# Side-chain changes in a nanobody directed at a Massilia DUF6968 protein

The surface covered by the binder lay across helices and neighbouring strands of a DUF6968 family protein from Massilia, together with a short loop. It offered a mixture of hydrophobic, polar and charged side chains.

Target sequence: MTKSPIDNPIAQQHYVLVRPDGSEVAVTAKVGKPYLEEATFWRCPAALDGIDGQYPDICGEGSMQPLGLALRLIRTRLLATIEDGGKLYYPEDRSMAVDAETINVVFAG

Starting nanobody (VHH) sequence: QVQLQESGGGLVQAGGSLRLSCAASGSIVSDYDITWYRQAPGKQREWVATMFPDGNIIYASSVEGRFTLSRDNAKNTVYLQMNSLKPEDTAVYYCNLIVEHSSYWGQGTQVTVSS

Here is the predicted structure of the unmutated complex.
């Protein structure tokens, strides 16, 4: 079973999301190690816990492609969340919201 | 200026099919991450599927196997084929083109699935 292929993520970032209705949720963006499935195609585990949950493992022809797509998907989803009125903060610093420019830099791919 | 026009929504019985279109002008759809979102009354906007410029597609688990995203570069149009529709698929569907610092939305098309 590969229920939790991201127990040991190769990269992660934590946020707190404050939704327009005032609710708060802990958000964790993470990607796991790309792996080769049955010598045919590569997959990369990815998740955006708190927003989308765990994604289906992202498929690609080599290990680099699915990793890059995973980061790009997470970026797209975080940007959309901010555009919809969500406010992202680092858990340790609630004084300033993380903006779209910062998301683009962190997930430049 | 980029303009997007969704179409193809309507009323359909559960188990039925619809094909949504998103026609773009002012940009080339294959240069963007192409995303479909949906929003049911009183709910937050829900991600449905994303196609990347290289043609790779990722679907939300709730629609995987039932929905198919595609694009026709000659017509500069994106499609969402929706099969095996369920009442919970009822929503306004929006297409979105995004890359780095640019994001463009259509006005949406209503899909209503009756039981």
């Amino acid at each position: 079973m590969t229920k939790s292929p991201i127990d040991n993520p190769i990269a992660q970032q934590h946020y707190v999301l404050v939704r327009p209705d005032g609710s708060e949720v802990a958000v964790t963006a993470k990607v796991g190690k790309p792996y080769l499935e049955e010598a045919t195609f590569w997959r990369c585990p990815a998740a955006l816990d708190g927003i989308d949950g765990q994604y289906p493992d992202i498929c690609g022809e080599g290990s680099m492609q699915p990793l890059g797509l995973a980061l790009r998907l997470i970026r797209t989803r975080l940007l959309a969340t901010i555009e919809d009125g969500g406010k992202l903060y680092y858990p340790e610093d609630r004084s300033m919201a993380v903006d779209a420019e910062t998301i683009n830099v962190v997930f430049a791919g | 200026q980029v303009q997007l026009q969704e179409s193809g929504g309507g009323l359909v019985q559960a188990g039925g099919s619809l094909r949504l279109s998103c026609a773009a002008s002012g940009s080339i759809v294959s240069d963007y991450d192409i995303t479909w979102y949906r929003q049911a009354p009183g709910k937050q906007r829900e991600w449905v599927a994303t196609m990347f410029p290289d043609g790779n597609i990722i679907y939300a688990s709730s629609v995987e196997g039932r929905f198919t995203l595609s694009r026709d570069n000659a017509k500069n149009t994106v499609y969402l084929q929706m099969n095996s529709l369920k009442p919970e698929d009822t929503a306004v569907y929006y297409c979105n083109l995004i890359v780095e610092h640019s994001s463009y939305w259509g006005q949406g098309t209503q899909v209503t699935v009756s039981s």

The helical part of the site included target Gln65, Leu69, Arg72, Leu73, Thr76 and Glu83. Target Arg19, Ile58 and Cys59 lay in strands, and Tyr55 and Pro56 in the loop. Residues are numbered sequentially along each chain, without an antibody numbering scheme.

All structures and outcomes here were computed predictions, and none was measured in a laboratory. The starting design, which the model could not place reliably on the target, served as the first running best.

## 1. F52Y

Predicted binding by the F52Y variant trailed that of the running best. The change added a hydroxyl to an aromatic ring in the binder's CDR2. Neither design had a dependable placement, so contacts could not explain the difference, and Phe52 was retained.

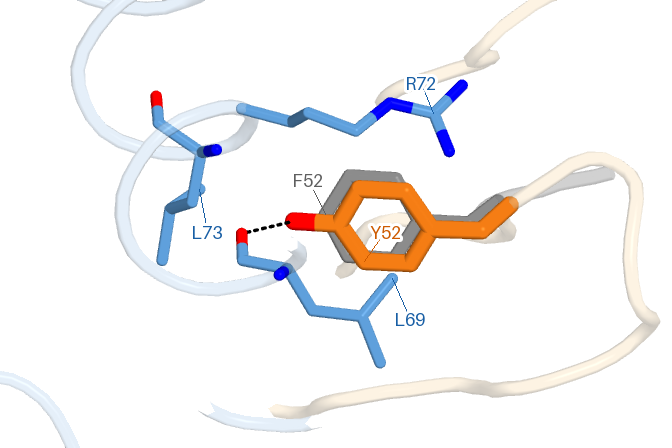
F52Y beside target Leu69, Arg72 and Leu73, with the old side chain in gray, the new one in orange and target residues in blue. Each close-up shows one of several predicted models, with close polar atoms joined by dashes; a bond that most other predictions lack is treated as absent in the text.

## 2. I98S

According to the structural model, I98S increased binding to the target. With serine at this CDR3 position, the nanobody took up a defined pose in which Ser98 just grazed target Thr76. A small polar side chain may have been easier to accommodate against the helix than a branched isoleucine. The variant became the running best.

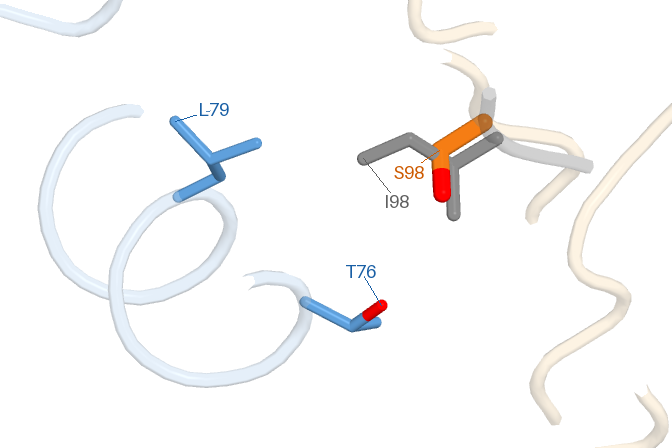
I98S with target Thr76 and Leu79.

## 3. T50S

Per the model, binding after T50S moved downward relative to the running best. Binder Thr50, in CDR2, had made only light contact with target Leu73, yet the serine variant could no longer be placed with confidence. The lost methyl group may have helped fill the edge of a hydrophobic patch or supported the local binder structure. Thr50 was kept.

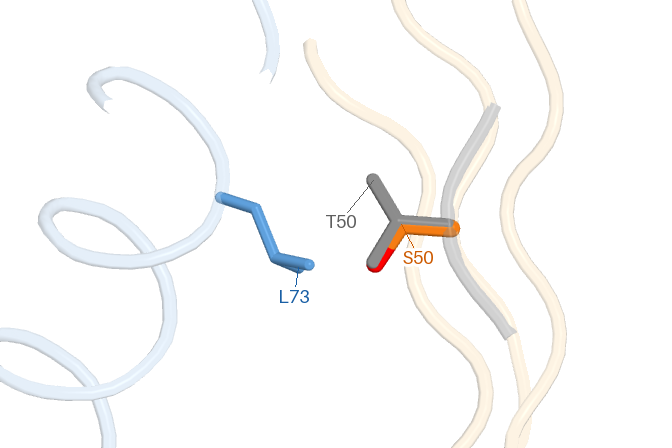
T50S near target Leu73, with the variant laid onto the earlier design's pose.

## 4. I58E

Predicted binding by the I58E variant fell far behind that of the running best. Binder Ile58, in CDR2, had rested against the target's own Ile58 and Leu73, and with glutamate the pose became uncertain. Burying a carboxylate against aliphatic side chains strips away its water without supplying a polar partner, which probably contributed to the loss. The change was discarded.

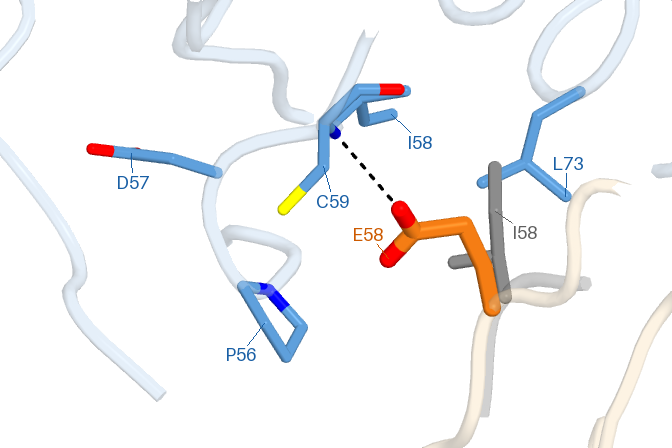
Binder I58E with target Pro56, Asp57, Ile58, Cys59 and Leu73.

## 5. F52W

According to the structural model, F52W greatly increased binding to the target. Binder Phe52 had lain against target Leu69, Arg72 and Leu73, all in the helix. Tryptophan kept the contacts with Leu69 and Arg72 but exchanged Leu73 for target Ile58 in the adjacent strand. Elsewhere, binder Asn56 gained a hydrogen bond to the backbone of target Cys59, while binder Pro53 lost its packing against target Arg72.

The larger indole ring appeared to bridge helix and strand, and may have seated CDR2 where the new hydrogen bond could form. F52W was carried forward with I98S.

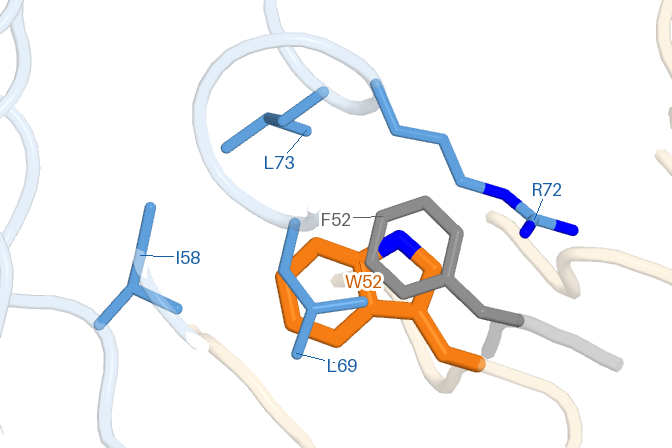
F52W with target Ile58, Leu69, Arg72 and Leu73.

## 6. Y59L

Modelled binding after Y59L moved upward relative to the running best. Both tyrosine and leucine at this CDR2 position only brushed target Pro56, so the contacts did not account for the gain. Leu59 joined Trp52 and Ser98 in the running best.

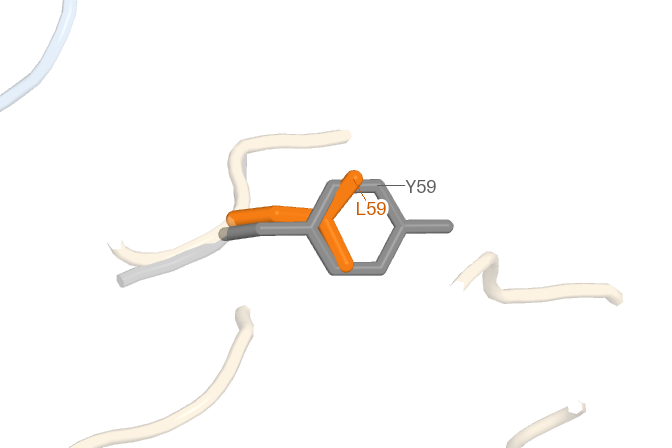
Y59L, with no target residue close enough to be drawn.

## 7. V99N

Predicted binding by the V99N variant trailed that of the running best by a wide margin. Neither valine nor asparagine at this CDR3 position held a steady contact with the target, but the nanobody's pose shifted. The effect was presumably indirect, perhaps acting through the shape of CDR3 in this particular sequence. The variant was set aside.

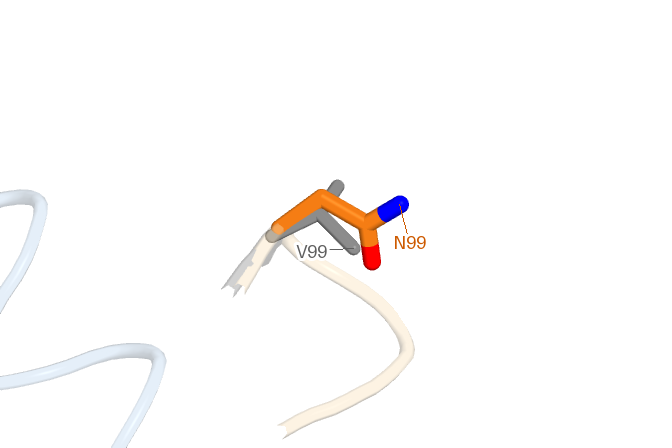
V99N, with the old binder laid onto the new pose and no target residue near enough to be drawn.

## 8. W52Y/L59V/S98N/S103P

According to the structural model, W52Y/L59V/S98N/S103P sharply decreased binding to the target. In CDR2, Trp52 had spanned target Ile58, Leu69 and Arg72, and Leu59 had lightly met target Pro56. In CDR3, Ser98 had grazed target Thr76, and Ser103 had formed a hydrogen bond to target Glu83. The variant had no reliable pose.

Loss of the indole was a plausible cause, as was the proline, which has neither a hydroxyl nor a backbone NH to donate a hydrogen bond. The individual effects could not be separated, and none of the changes was kept.

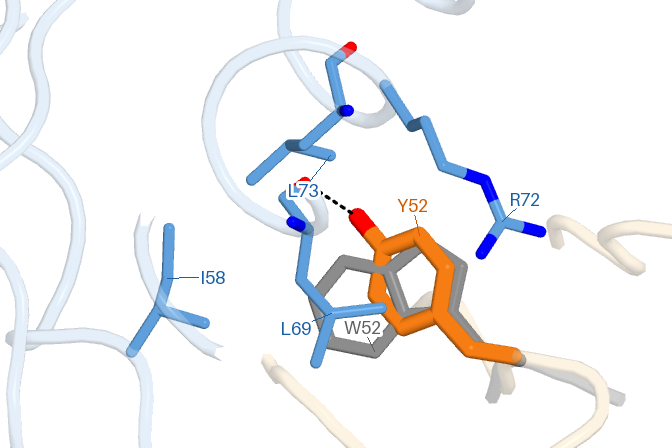
W52Y with target Ile58, Leu69, Arg72 and Leu73.

## 9. I34T/D54T/V99N/E100S

Per the model, binding after I34T/D54T/V99N/E100S rose relative to the running best. Position 34, in CDR1, had no steady target contact before or after. In CDR2, the hydrogen bond from Asp54 to target Gln65 gave way to a slight touch by threonine. In CDR3, Asn99 came into marginal contact with target Arg75 and Leu79. Binder Ser100 preserved the backbone hydrogen bond to target Asn104 but lost the packing that glutamate had made there.

These contacts offered no clear reason for the gain, and no single change could be credited. V99N had been strongly unfavorable alone, so its cost was either absent or outweighed in this combination. All four changes were carried forward.

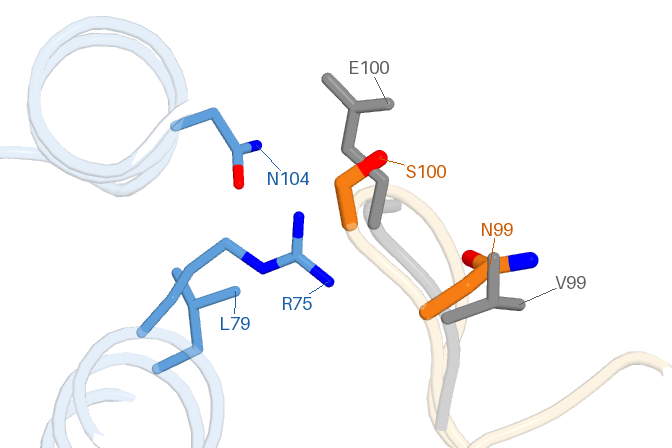
E100S and V99N with target Arg75, Leu79 and Asn104.

## 10. W52F/T54D/S98I/S100E

Predicted binding by the W52F/T54D/S98I/S100E variant fell far short of that of the running best. Each change restored a starting residue. Binder Phe52 contacted target Leu73 in place of target Ile58, and binder Asp54 regained its hydrogen bond to target Gln65. In CDR3, Ile98 lay against target Thr76 and Leu79, and Glu100 added a salt bridge to target Arg75. Framework Tyr37 also gained a hydrogen bond to target Arg77.

Against these additions, binder Asn56 lost its hydrogen bond to the target Cys59 backbone, and binder Gln44 lost its packing against target Arg19. The lost contacts all involved target strands, suggesting that a hold on the strands mattered more than extra contacts with the helix. The running best was unchanged.

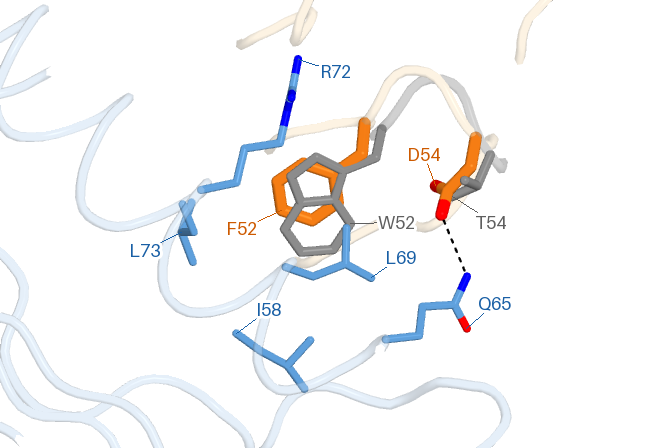
W52F and T54D with target Ile58, Gln65, Leu69, Arg72 and Leu73.

## 11. I28A

According to the structural model, I28A left binding to the target essentially unaffected. This CDR1 position made no persistent target contact with either side chain, consistent with a location outside the interface. The running best retained Ile28.

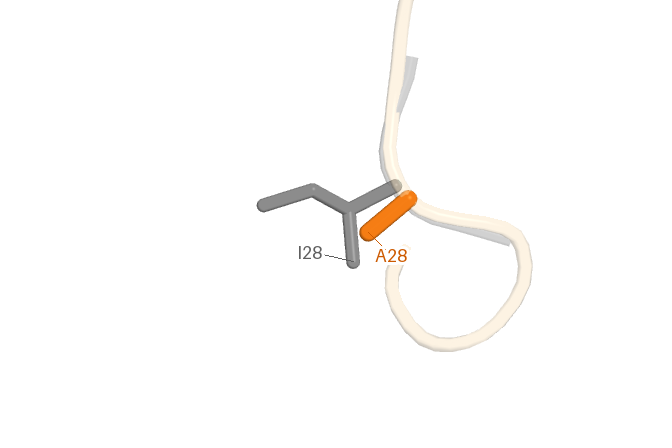
I28A, with no target residue close enough to be drawn.

## 12. T35I/T50R/P53I/S100Y

Modelled binding after T35I/T50R/P53I/S100Y moved steeply downward relative to the running best. Thr35 in CDR1 and Thr50 in CDR2 had lightly touched target Thr76 and Leu73, respectively. In the running best, Pro53 was again resting against target Arg72, and the backbone of Ser100 was hydrogen bonded to target Asn104.

The variant could not be placed reliably. Every change added bulk, and Arg50 would have brought a charge near target Leu73, so crowding or charge burial may have been responsible. The loss could not be assigned to any one change, and all were dropped.

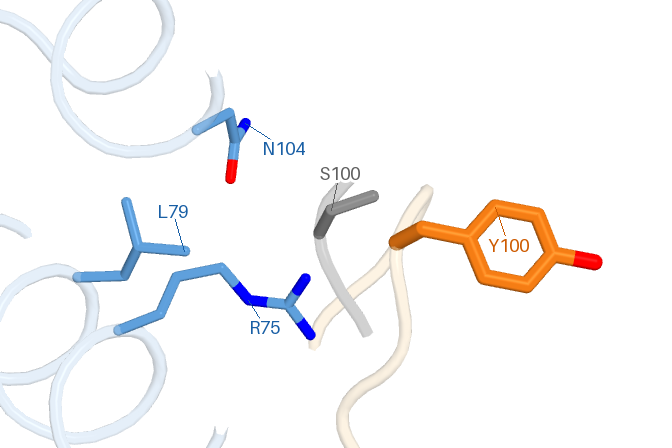
S100Y near target Arg75, Leu79 and Asn104, with the variant laid onto the earlier design's pose.

## 13. I58G

Predicted binding by the I58G variant was weaker than that of the running best. Binder Ile58 had fitted against target Pro56, Ile58 and Leu73, whereas glycine made no steady contact. Binder Ser61 picked up packing against target Pro56, and binder Pro53 lost its contact with target Arg72.

Together with I58E, this result pointed to a need for hydrophobic bulk at this CDR2 position, since both removing the side chain and charging it were unfavorable. The isoleucine was kept.

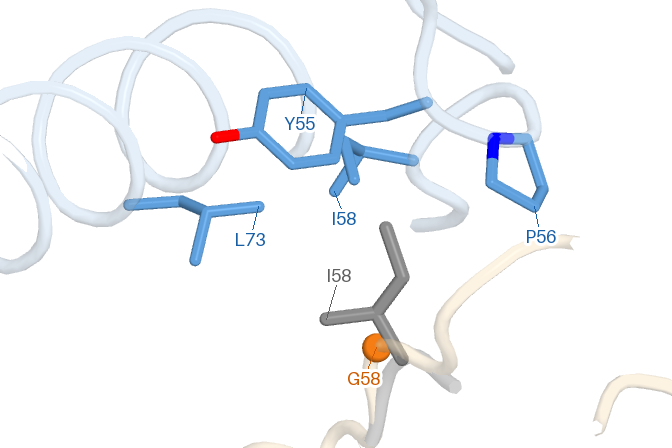
Binder I58G with target Tyr55, Pro56, Ile58 and Leu73.

## 14. S102T

According to the structural model, S102T left binding about the same. Neither residue at this CDR3 position engaged the target consistently, and the added methyl group appeared to be tolerated without benefit. Ser102 stayed in the running best.

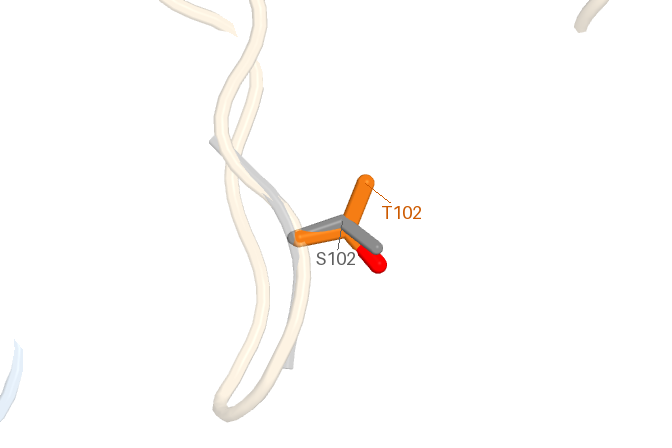
S102T, with no target residue near enough to be drawn.

## 15. D33G

Per the model, binding after D33G dropped far below that of the running best. Binder Asp33, in CDR1, had lain against target Arg72, formed a salt bridge with it and made a hydrogen bond to target Thr76. Glycine removed the side chain, and the pose became uncertain. The carboxylate probably anchored CDR1 to the helix, although added backbone flexibility may also have mattered. Asp33 was retained.

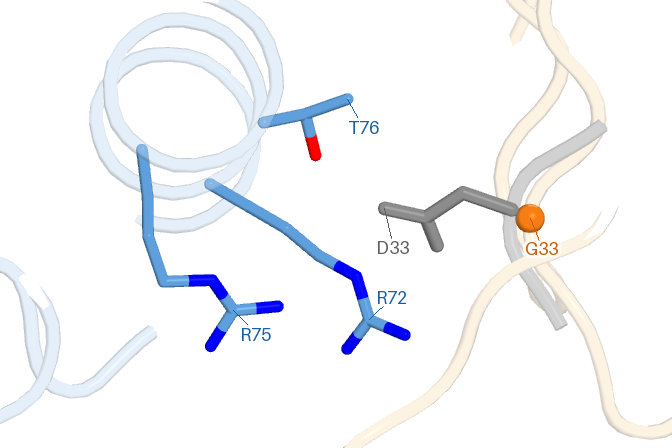
D33G near target Arg72, Arg75 and Thr76, with the variant laid onto the earlier design's pose.

## 16. D33S/W52R/P53R/N56L

Predicted binding by the D33S/W52R/P53R/N56L variant lagged far behind that of the running best. Binder Asp33, Trp52 and Pro53 had all contacted target Arg72, while binder Asn56 had bonded to the target Cys59 backbone and rested against target Leu69. No dependable pose remained.

The changes removed a negative charge and introduced arginines near target Arg72, probably turning attraction into repulsion. Leucine also lacked the hydrogen-bonding amide of asparagine. These effects were not isolated, and the variant was discarded.

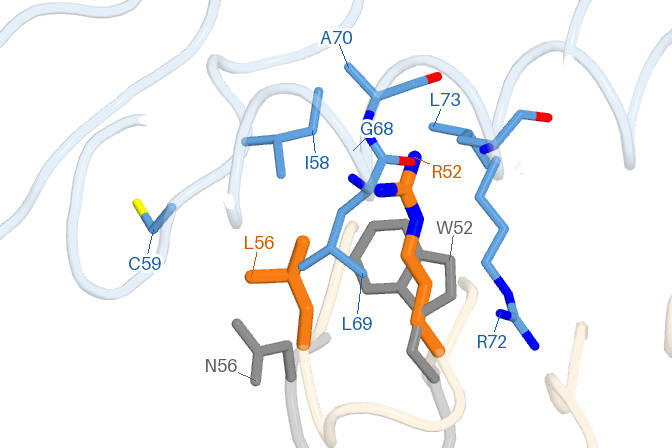
N56L and W52R near target Ile58, Cys59, Leu69, Arg72 and Leu73, with the variant laid onto the earlier design's pose.

## The final design and what the predictions favor

The best design overall was variant 9, which carried I34T/F52W/D54T/Y59L/I98S/V99N/E100S relative to the start. Its predicted binding was far better than that of the starting design, and its interface was modelled with confidence.

Final sequence: QVQLQESGGGLVQAGGSLRLSCAASGSIVSDYDTTWYRQAPGKQREWVATMWPTGNIILASSVEGRFTLSRDNAKNTVYLQMNSLKPEDTAVYYCNLSNSHSSYWGQGTQVTVSS

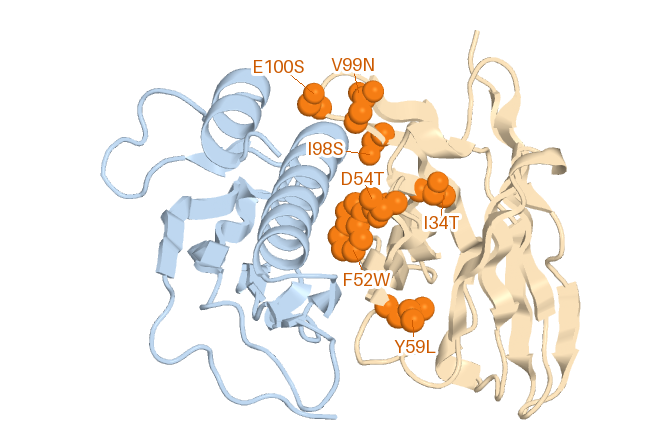
The whole final complex, with the target in pale blue, the binder in pale orange and side chains that differ from the start as orange spheres.

The modelled interface extended into the nanobody framework, at positions that were never varied. Binder Trp47 lay against target Tyr55, Leu73 and Arg77, binder Tyr37 against target Arg77, and binder Gln44 formed a hydrogen bond to target Arg19. Framework Trp105 and CDR3 Ser103 both bonded to target Glu83.

The predictions favor a binder that holds the helix and its neighbouring strand together. The best supported features are tryptophan at binder position 52 to span target Ile58, Leu69 and Arg72, a hydrophobic side chain such as isoleucine at binder position 58, and aspartate at binder position 33 facing target Arg72 and Thr76. Single changes also favor the binder's Thr50, Leu59 and small Ser98, though their light contacts explain little. Binder Asn56 appears useful for its hydrogen bond to the target strand, but was never changed alone.

The predictions argue against placing charge or leaving a gap on the hydrophobic patch, and against removing the acidic partner of target Arg72. Less certainly, they disfavor arginines near that residue and several bulkier side chains introduced together. They also give no reason to trade contacts with the target's strands for extra ones along the helix.